Researcher: The target is small ribosomal subunit protein bS16 from the Parcubacteria group: MLIIRLQRVGRTNDPNYRLVVLDSKRAAKSGNFLEILGSYDPRKKRVALKNEQIKSWLLKGAQVSDTAHNLLVNAKIIESAKINVVKPPKKAAAAEAPKVT

The starting nanobody, numbered sequentially along its chain: QVQLVESGGGLVQAGGSLRLSCAASGSISIIDTMGWYRQAPGKQREVVATSDIYGNTDYADSVKGRFTISRDNDKNTVDLQMNNLKPEDTADYYCRASVRANHRISLIYWGQGTQVTVSS

Modeller: All structures and changes in binding discussed here are predicted, not measured.

Researcher: What does Arg104→Leu/Ser106→Arg/Tyr109→Gln do in the binder's CDR3 loop?

Modeller: It underperforms the starting design in silico. Originally, the backbones of Arg104 and Ser106 hydrogen-bond to target Ser80 and Glu79 respectively, while Tyr109 rests against target Lys55. The variant has no reliable pose, and no single change can be blamed.

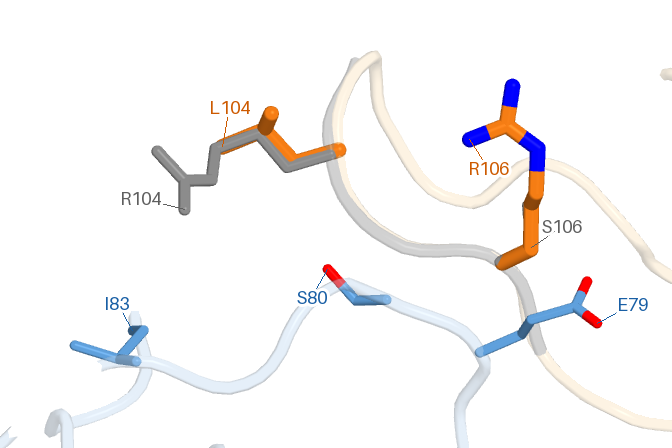
Arg104→Leu/Ser106→Arg near target Glu79 and Ser80, with old side chains gray, new ones orange and target residues blue. These views use one predicted model apiece and draw its polar contacts as dashes; the description keeps to bonds found in a majority of the models.

Researcher: And Ile105→Val/Ser106→Lys/Tyr109→Arg?

Modeller: Predicted affinity is much lower, so the starting design stays. Binder Ile105 lies against target His69 and Ile78. Valine shortens that side chain, and arginine puts a positive charge where Tyr109 met target Lys55. Either could hurt, but the complex is too uncertain to tell.

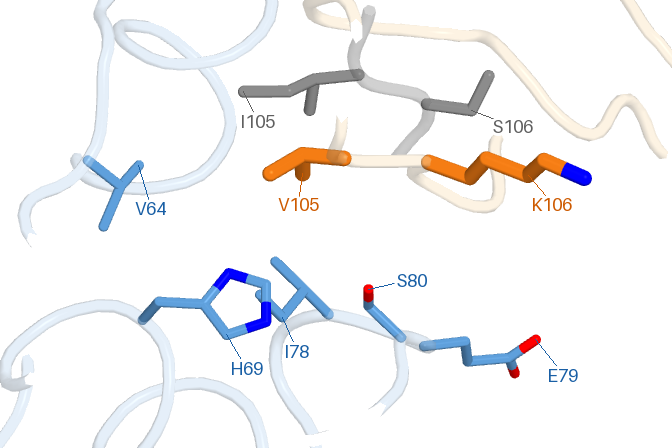
Ile105→Val/Ser106→Lys near target His69, Ile78 and Glu79.

Researcher: What about Ser98→Leu/Ala101→Leu/Arg104→Thr, also in CDR3?

Modeller: It comes out ahead in the prediction and becomes the best design so far. Binder position 98 trades a hydrogen bond to target Glu79 for packing against it. Ala101 had no stable contact, whereas Leu101 reaches Leu58 and Leu59 on a target helix. Thr104 keeps the backbone bond to target Ser80. Burying more nonpolar surface plausibly helps, though this trial cannot divide the credit.

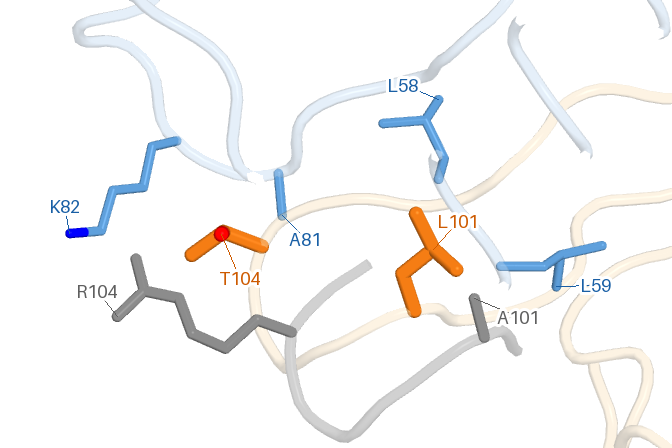
Arg104→Thr/Ala101→Leu near target Leu58, Leu59 and Lys82, with the old binder laid onto the new pose.

Researcher: On that new design, how does Ile105→Asp fare?

Modeller: The predicted effect is strongly negative. Isoleucine gave target His69 and Ile78 a nonpolar partner, and with aspartate no dependable pose emerges. Burying a carboxylate there would probably cost too much in lost contact with water.

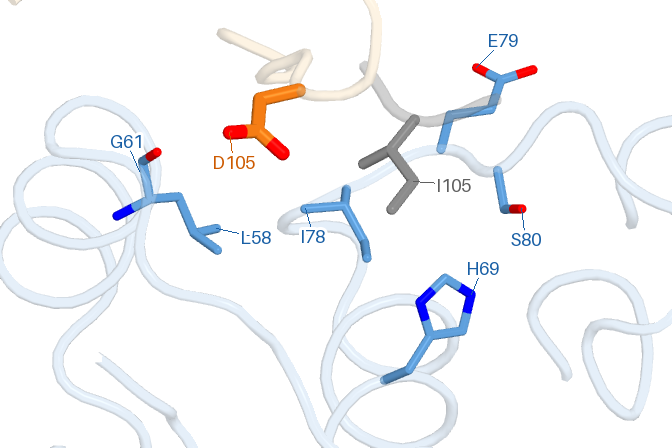
Ile105→Asp near target His69 and Ile78, with the variant laid onto the earlier pose.

Researcher: Take Asp58→Gly/Arg96→Lys/Ile105→Asn.

Modeller: That falls far behind in the prediction, with no trustworthy placement. Binder Asp58, in CDR2, had no lasting target contact, while Arg96, in CDR3, formed a salt bridge with target Glu79. Lysine keeps the charge but alters its geometry, and asparagine again makes position 105 polar. Their effects cannot be separated.

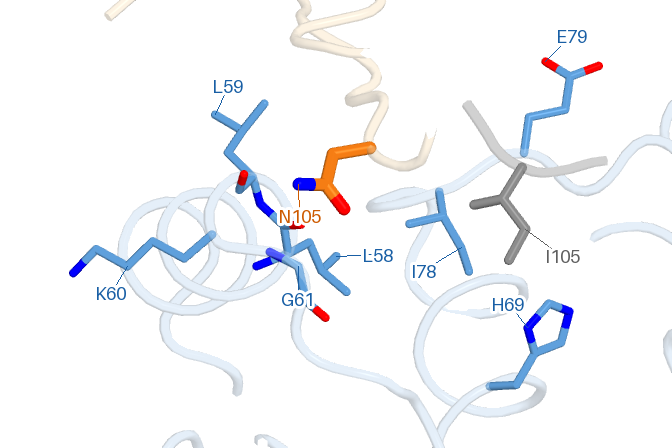
Ile105→Asn near target His69 and Ile78, with the variant overlaid on the earlier pose.

Researcher: What happens with Tyr109→Ser?

Modeller: It is expected to reduce affinity sharply. Serine loses the tyrosine's contact with target Lys55, and the pose shifts. Binder Leu107 also lets go of target Leu58, and binder Ile108 no longer nestles against target Ile77. The ring, which can lie along lysine's hydrocarbon stem, seems to steady its neighbours too.

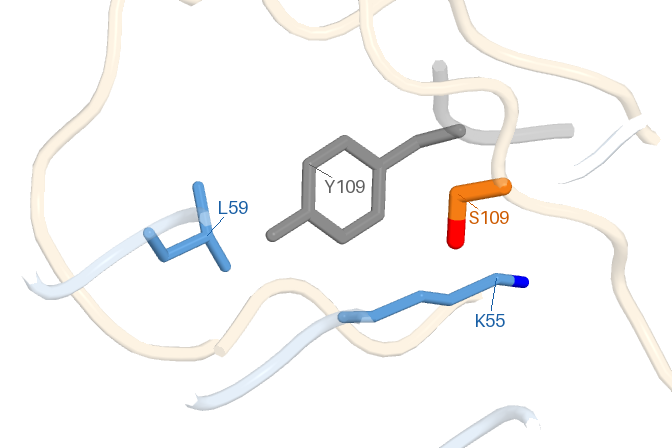
Tyr109→Ser beside target Lys55 and Leu59.

Researcher: How about Leu101→Ala/Thr104→Arg/Ile105→Tyr?

Modeller: It underperforms by a wide margin in silico. Two changes restore starting residues, removing the leucine that met target Leu58 and Leu59, and the third brings a bulky ring to the site by target His69 and Ile78. Lost packing and crowding are both possible, but the pose is unresolved.

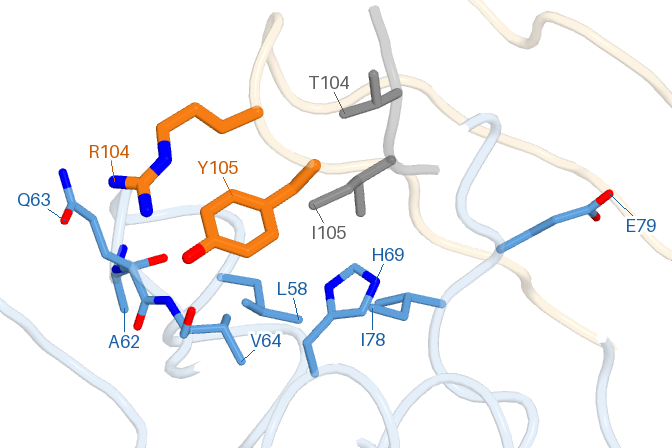
Ile105→Tyr/Thr104→Arg near target His69 and Ile78, with the variant laid onto the earlier pose.

Researcher: And Tyr59→Phe/Leu101→Ser/Ile108→Phe?

Modeller: Predicted affinity is far lower, and no credible complex results. Binder Tyr59, in CDR2, had no consistent contact. Binder Ile108, however, fits against the target loop from Lys76 to Glu79, and its backbone bonds to target Lys55 and Ile77. Phenylalanine may fit poorly there, while serine gives up the nonpolar bulk at 101.

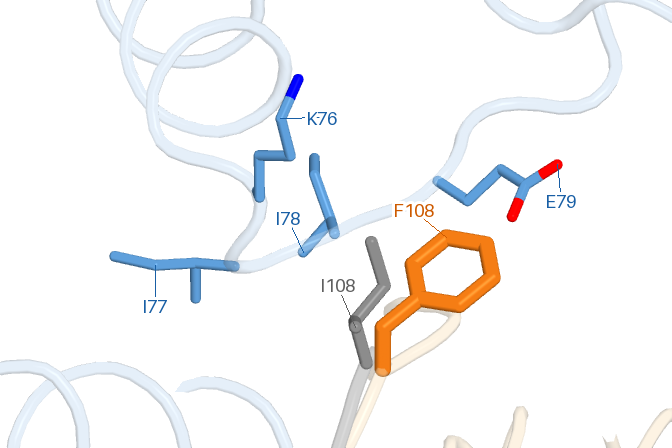
Ile108→Phe beside target Lys76 to Glu79, with the variant overlaid on the earlier pose.

Researcher: What does Thr104→Ala do?

Modeller: The predicted effect is positive, and this is now the best design so far. Like arginine and threonine before it, alanine bonds to target Ser80 through its backbone, so the longer side chains appear dispensable. The unchanged contact does not explain the gain.

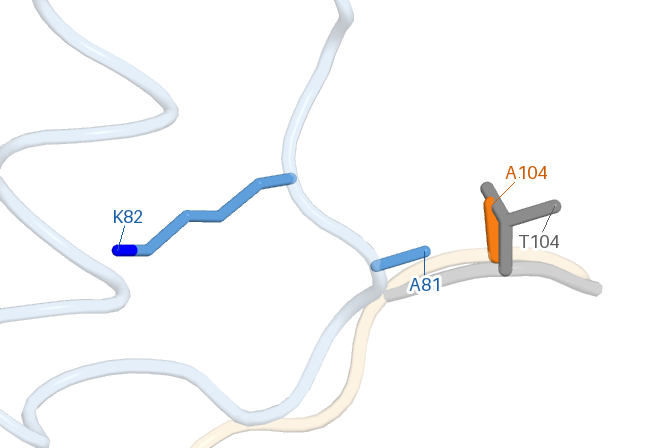
Thr104→Ala near target Ala81 and Lys82.

Researcher: With Ala104 in place, what about Ser106→Leu?

Modeller: It comes out far behind in the prediction. Serine simply paired its backbone with that of target Glu79. Leucine keeps that bond, adds one to target Ile77 and touches target Lys55, Leu58 and Leu59, but in a different pose. It may compete for the surface that binder Leu107 occupied, so new contacts need not mean a better interface.

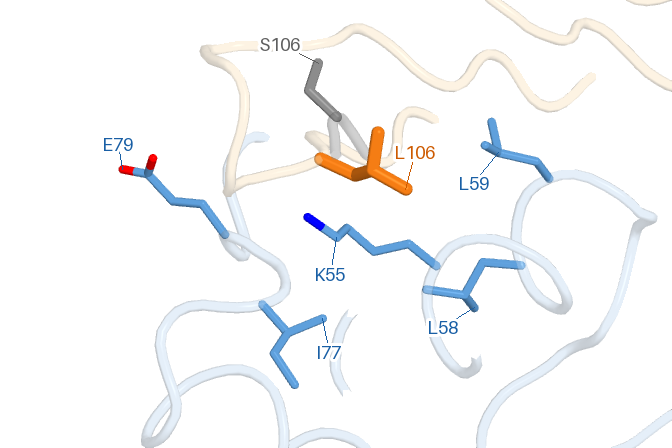
Ser106→Leu with target Lys55, Leu58, Leu59, Ile77 and Glu79.

Researcher: And Leu101→Ala by itself?

Modeller: It is expected to reduce affinity greatly, and the binder has no settled position. A methyl group presumably cannot cover target Leu58 and Leu59 as leucine did. This isolates Leu101 as important in the present design.

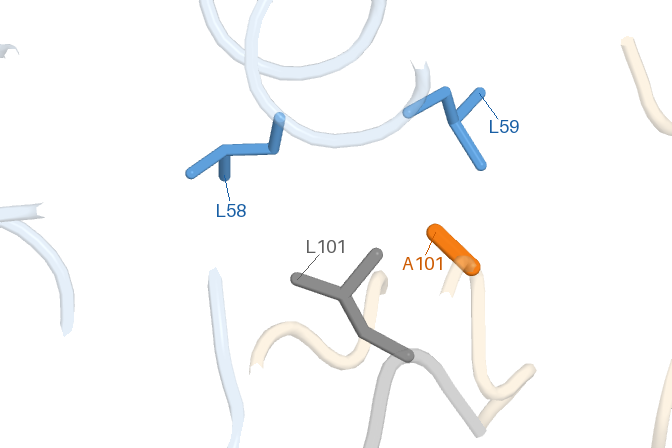
Leu101→Ala near target Leu58 and Leu59, with the variant laid onto the earlier pose.

Researcher: How does Ser106→Met compare?

Modeller: It badly underperforms the best design so far in silico. The backbone bond to target Glu79 survives and methionine reaches target Leu59, but the pose moves and binder Leu98 loses its contact with Glu79. As with leucine, a greasy side chain here seems to pull the loop out of place.

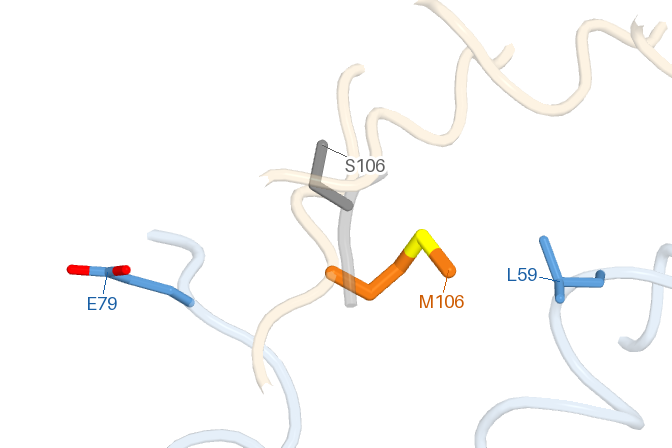
Ser106→Met with target Leu59 and Glu79.

Researcher: What about Ile105→Tyr/Ser106→Ala/Ile108→Leu?

Modeller: The predicted effect is heavily negative, leaving the pose in doubt. Both binder isoleucines that touch target Ile78 are replaced. Even leucine branches differently from isoleucine, so shape may matter, but the three changes are not tested apart.

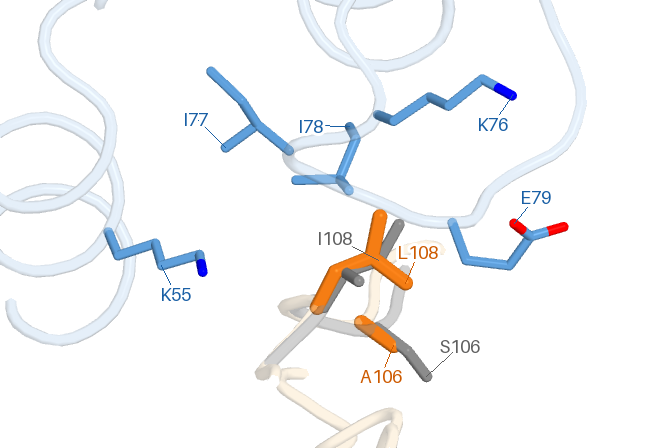
Ile108→Leu/Ser106→Ala near target Lys76 to Glu79, with the variant overlaid on the earlier pose.

Researcher: Take Leu101→Trp/Ser106→Phe/Ile108→Arg.

Modeller: Predicted affinity drops steeply, with no convincing pose. Large rings replace the leucine that met the target helix and the serine beside target Glu79. Arginine brings a positive charge near target Lys55 and Lys76, where isoleucine sat. Any of these could be responsible.

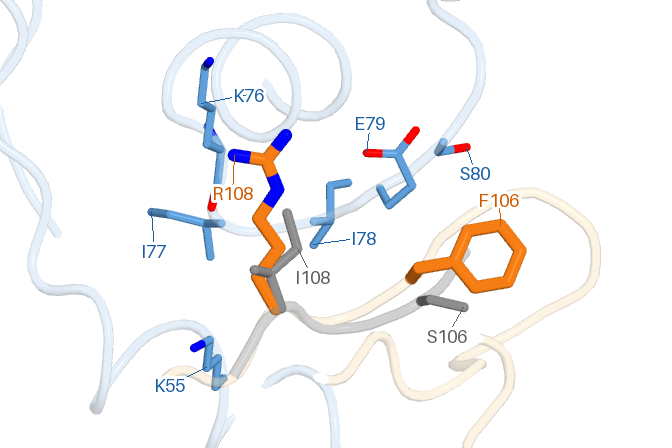
Ile108→Arg/Ser106→Phe near target Lys55, Lys76 and Glu79, with the variant laid onto the earlier pose.

Researcher: And Leu101→Tyr/Ala104→Leu/Ile108→Arg?

Modeller: It also lands far behind in the prediction, and its contacts cannot be assigned. Again a ring replaces the leucine facing target Leu58 and Leu59, and a charge replaces binder Ile108. That leaves the effect of leucine at 104, where the backbone bonded to target Ser80, unknown.

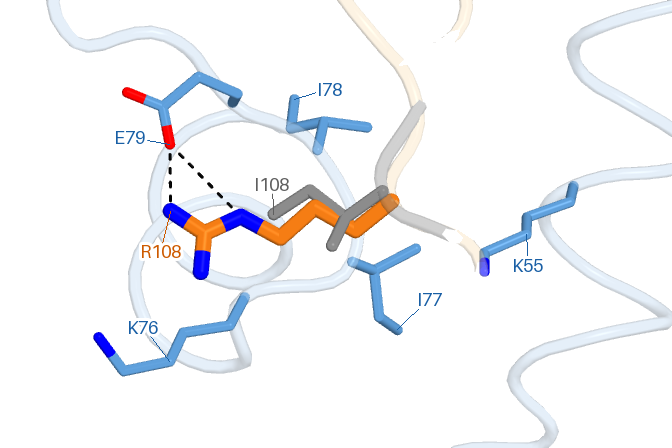
Ile108→Arg beside target Lys55 and Lys76 to Glu79.

Researcher: What does Ser106→Arg do alone?

Modeller: It outperforms the best design so far in silico and takes its place. The backbone bond to target Glu79 stays, though binder Leu107 loses contact with target Lys55. No new salt bridge appears, so the contacts leave the gain unexplained. Unlike leucine or methionine, arginine may prefer water to the target's nonpolar patch. This change also featured in the first trial, showing how a combination can mask a useful one.

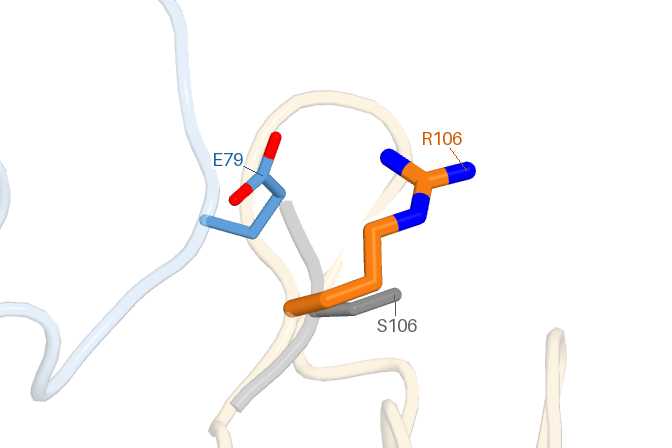
Ser106→Arg beside target Glu79, with the old binder laid onto the new pose.

Researcher: On that design, what about Tyr109→Ala?

Modeller: It is expected to reduce affinity severely. The ring that lay against target Lys55 is gone, and no firm pose remains. Together with the serine result, this suggests that a small side chain cannot do the tyrosine's job.

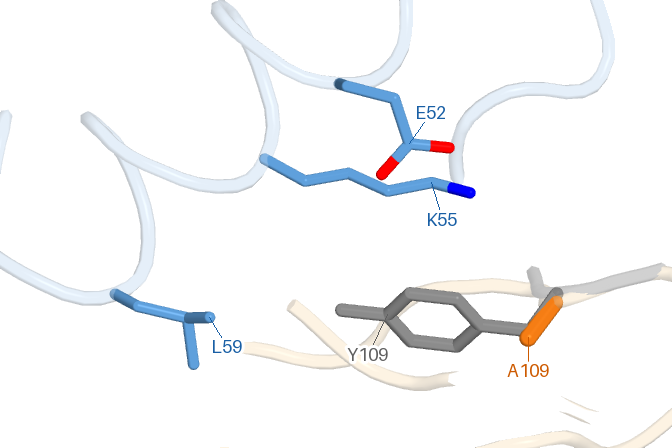
Tyr109→Ala near target Glu52, Lys55 and Leu59, with the variant overlaid on the earlier pose.

Researcher: Which design is best overall?

Modeller: The one carrying Ser98→Leu/Ala101→Leu/Arg104→Ala/Ser106→Arg. Its predicted affinity is much higher than the starting design's, and its interface is modelled with confidence: QVQLVESGGGLVQAGGSLRLSCAASGSISIIDTMGWYRQAPGKQREVVATSDIYGNTDYADSVKGRFTISRDNDKNTVDLQMNNLKPEDTADYYCRALVRLNHAIRLIYWGQGTQVTVSS

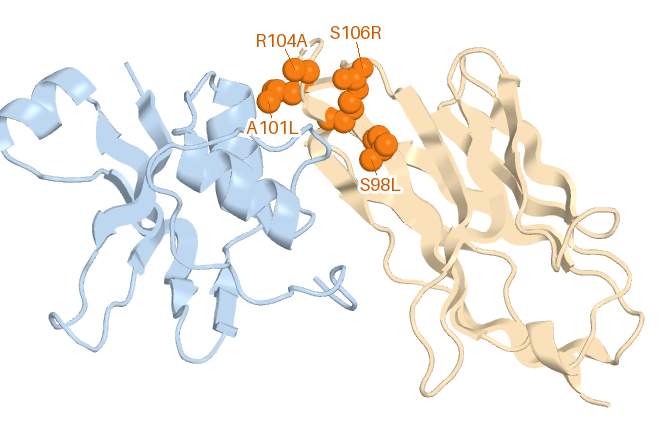
The final complex, with the target pale blue, the binder pale orange and side chains that differ from the start as orange spheres.

Researcher: What does this target want from a binder?

Modeller: The predictions favor a CDR3 that combines nonpolar packing with backbone hydrogen bonds. Binder Leu101 and Leu107 cover target Leu58 and Leu59, Ile105 meets target His69 and Ile78, and Tyr109 lies against target Lys55. Binder Ile108 fits the target loop at Lys76 to Glu79, and Leu98 touches Glu79, though neither was changed alone. Outside CDR3, framework Gln1 bonds to the backbone of target Glu52.

Binder positions 104 and 106 bond through their backbones to target Ser80 and Glu79, and do best with alanine and arginine among the residues tried. The predictions argue against shrinking Leu101 or Tyr109, putting aspartate at 105, or placing leucine or methionine at 106. Other replacements at 105 and 108 fared poorly only in combinations, so keeping both isoleucines is the cautious choice.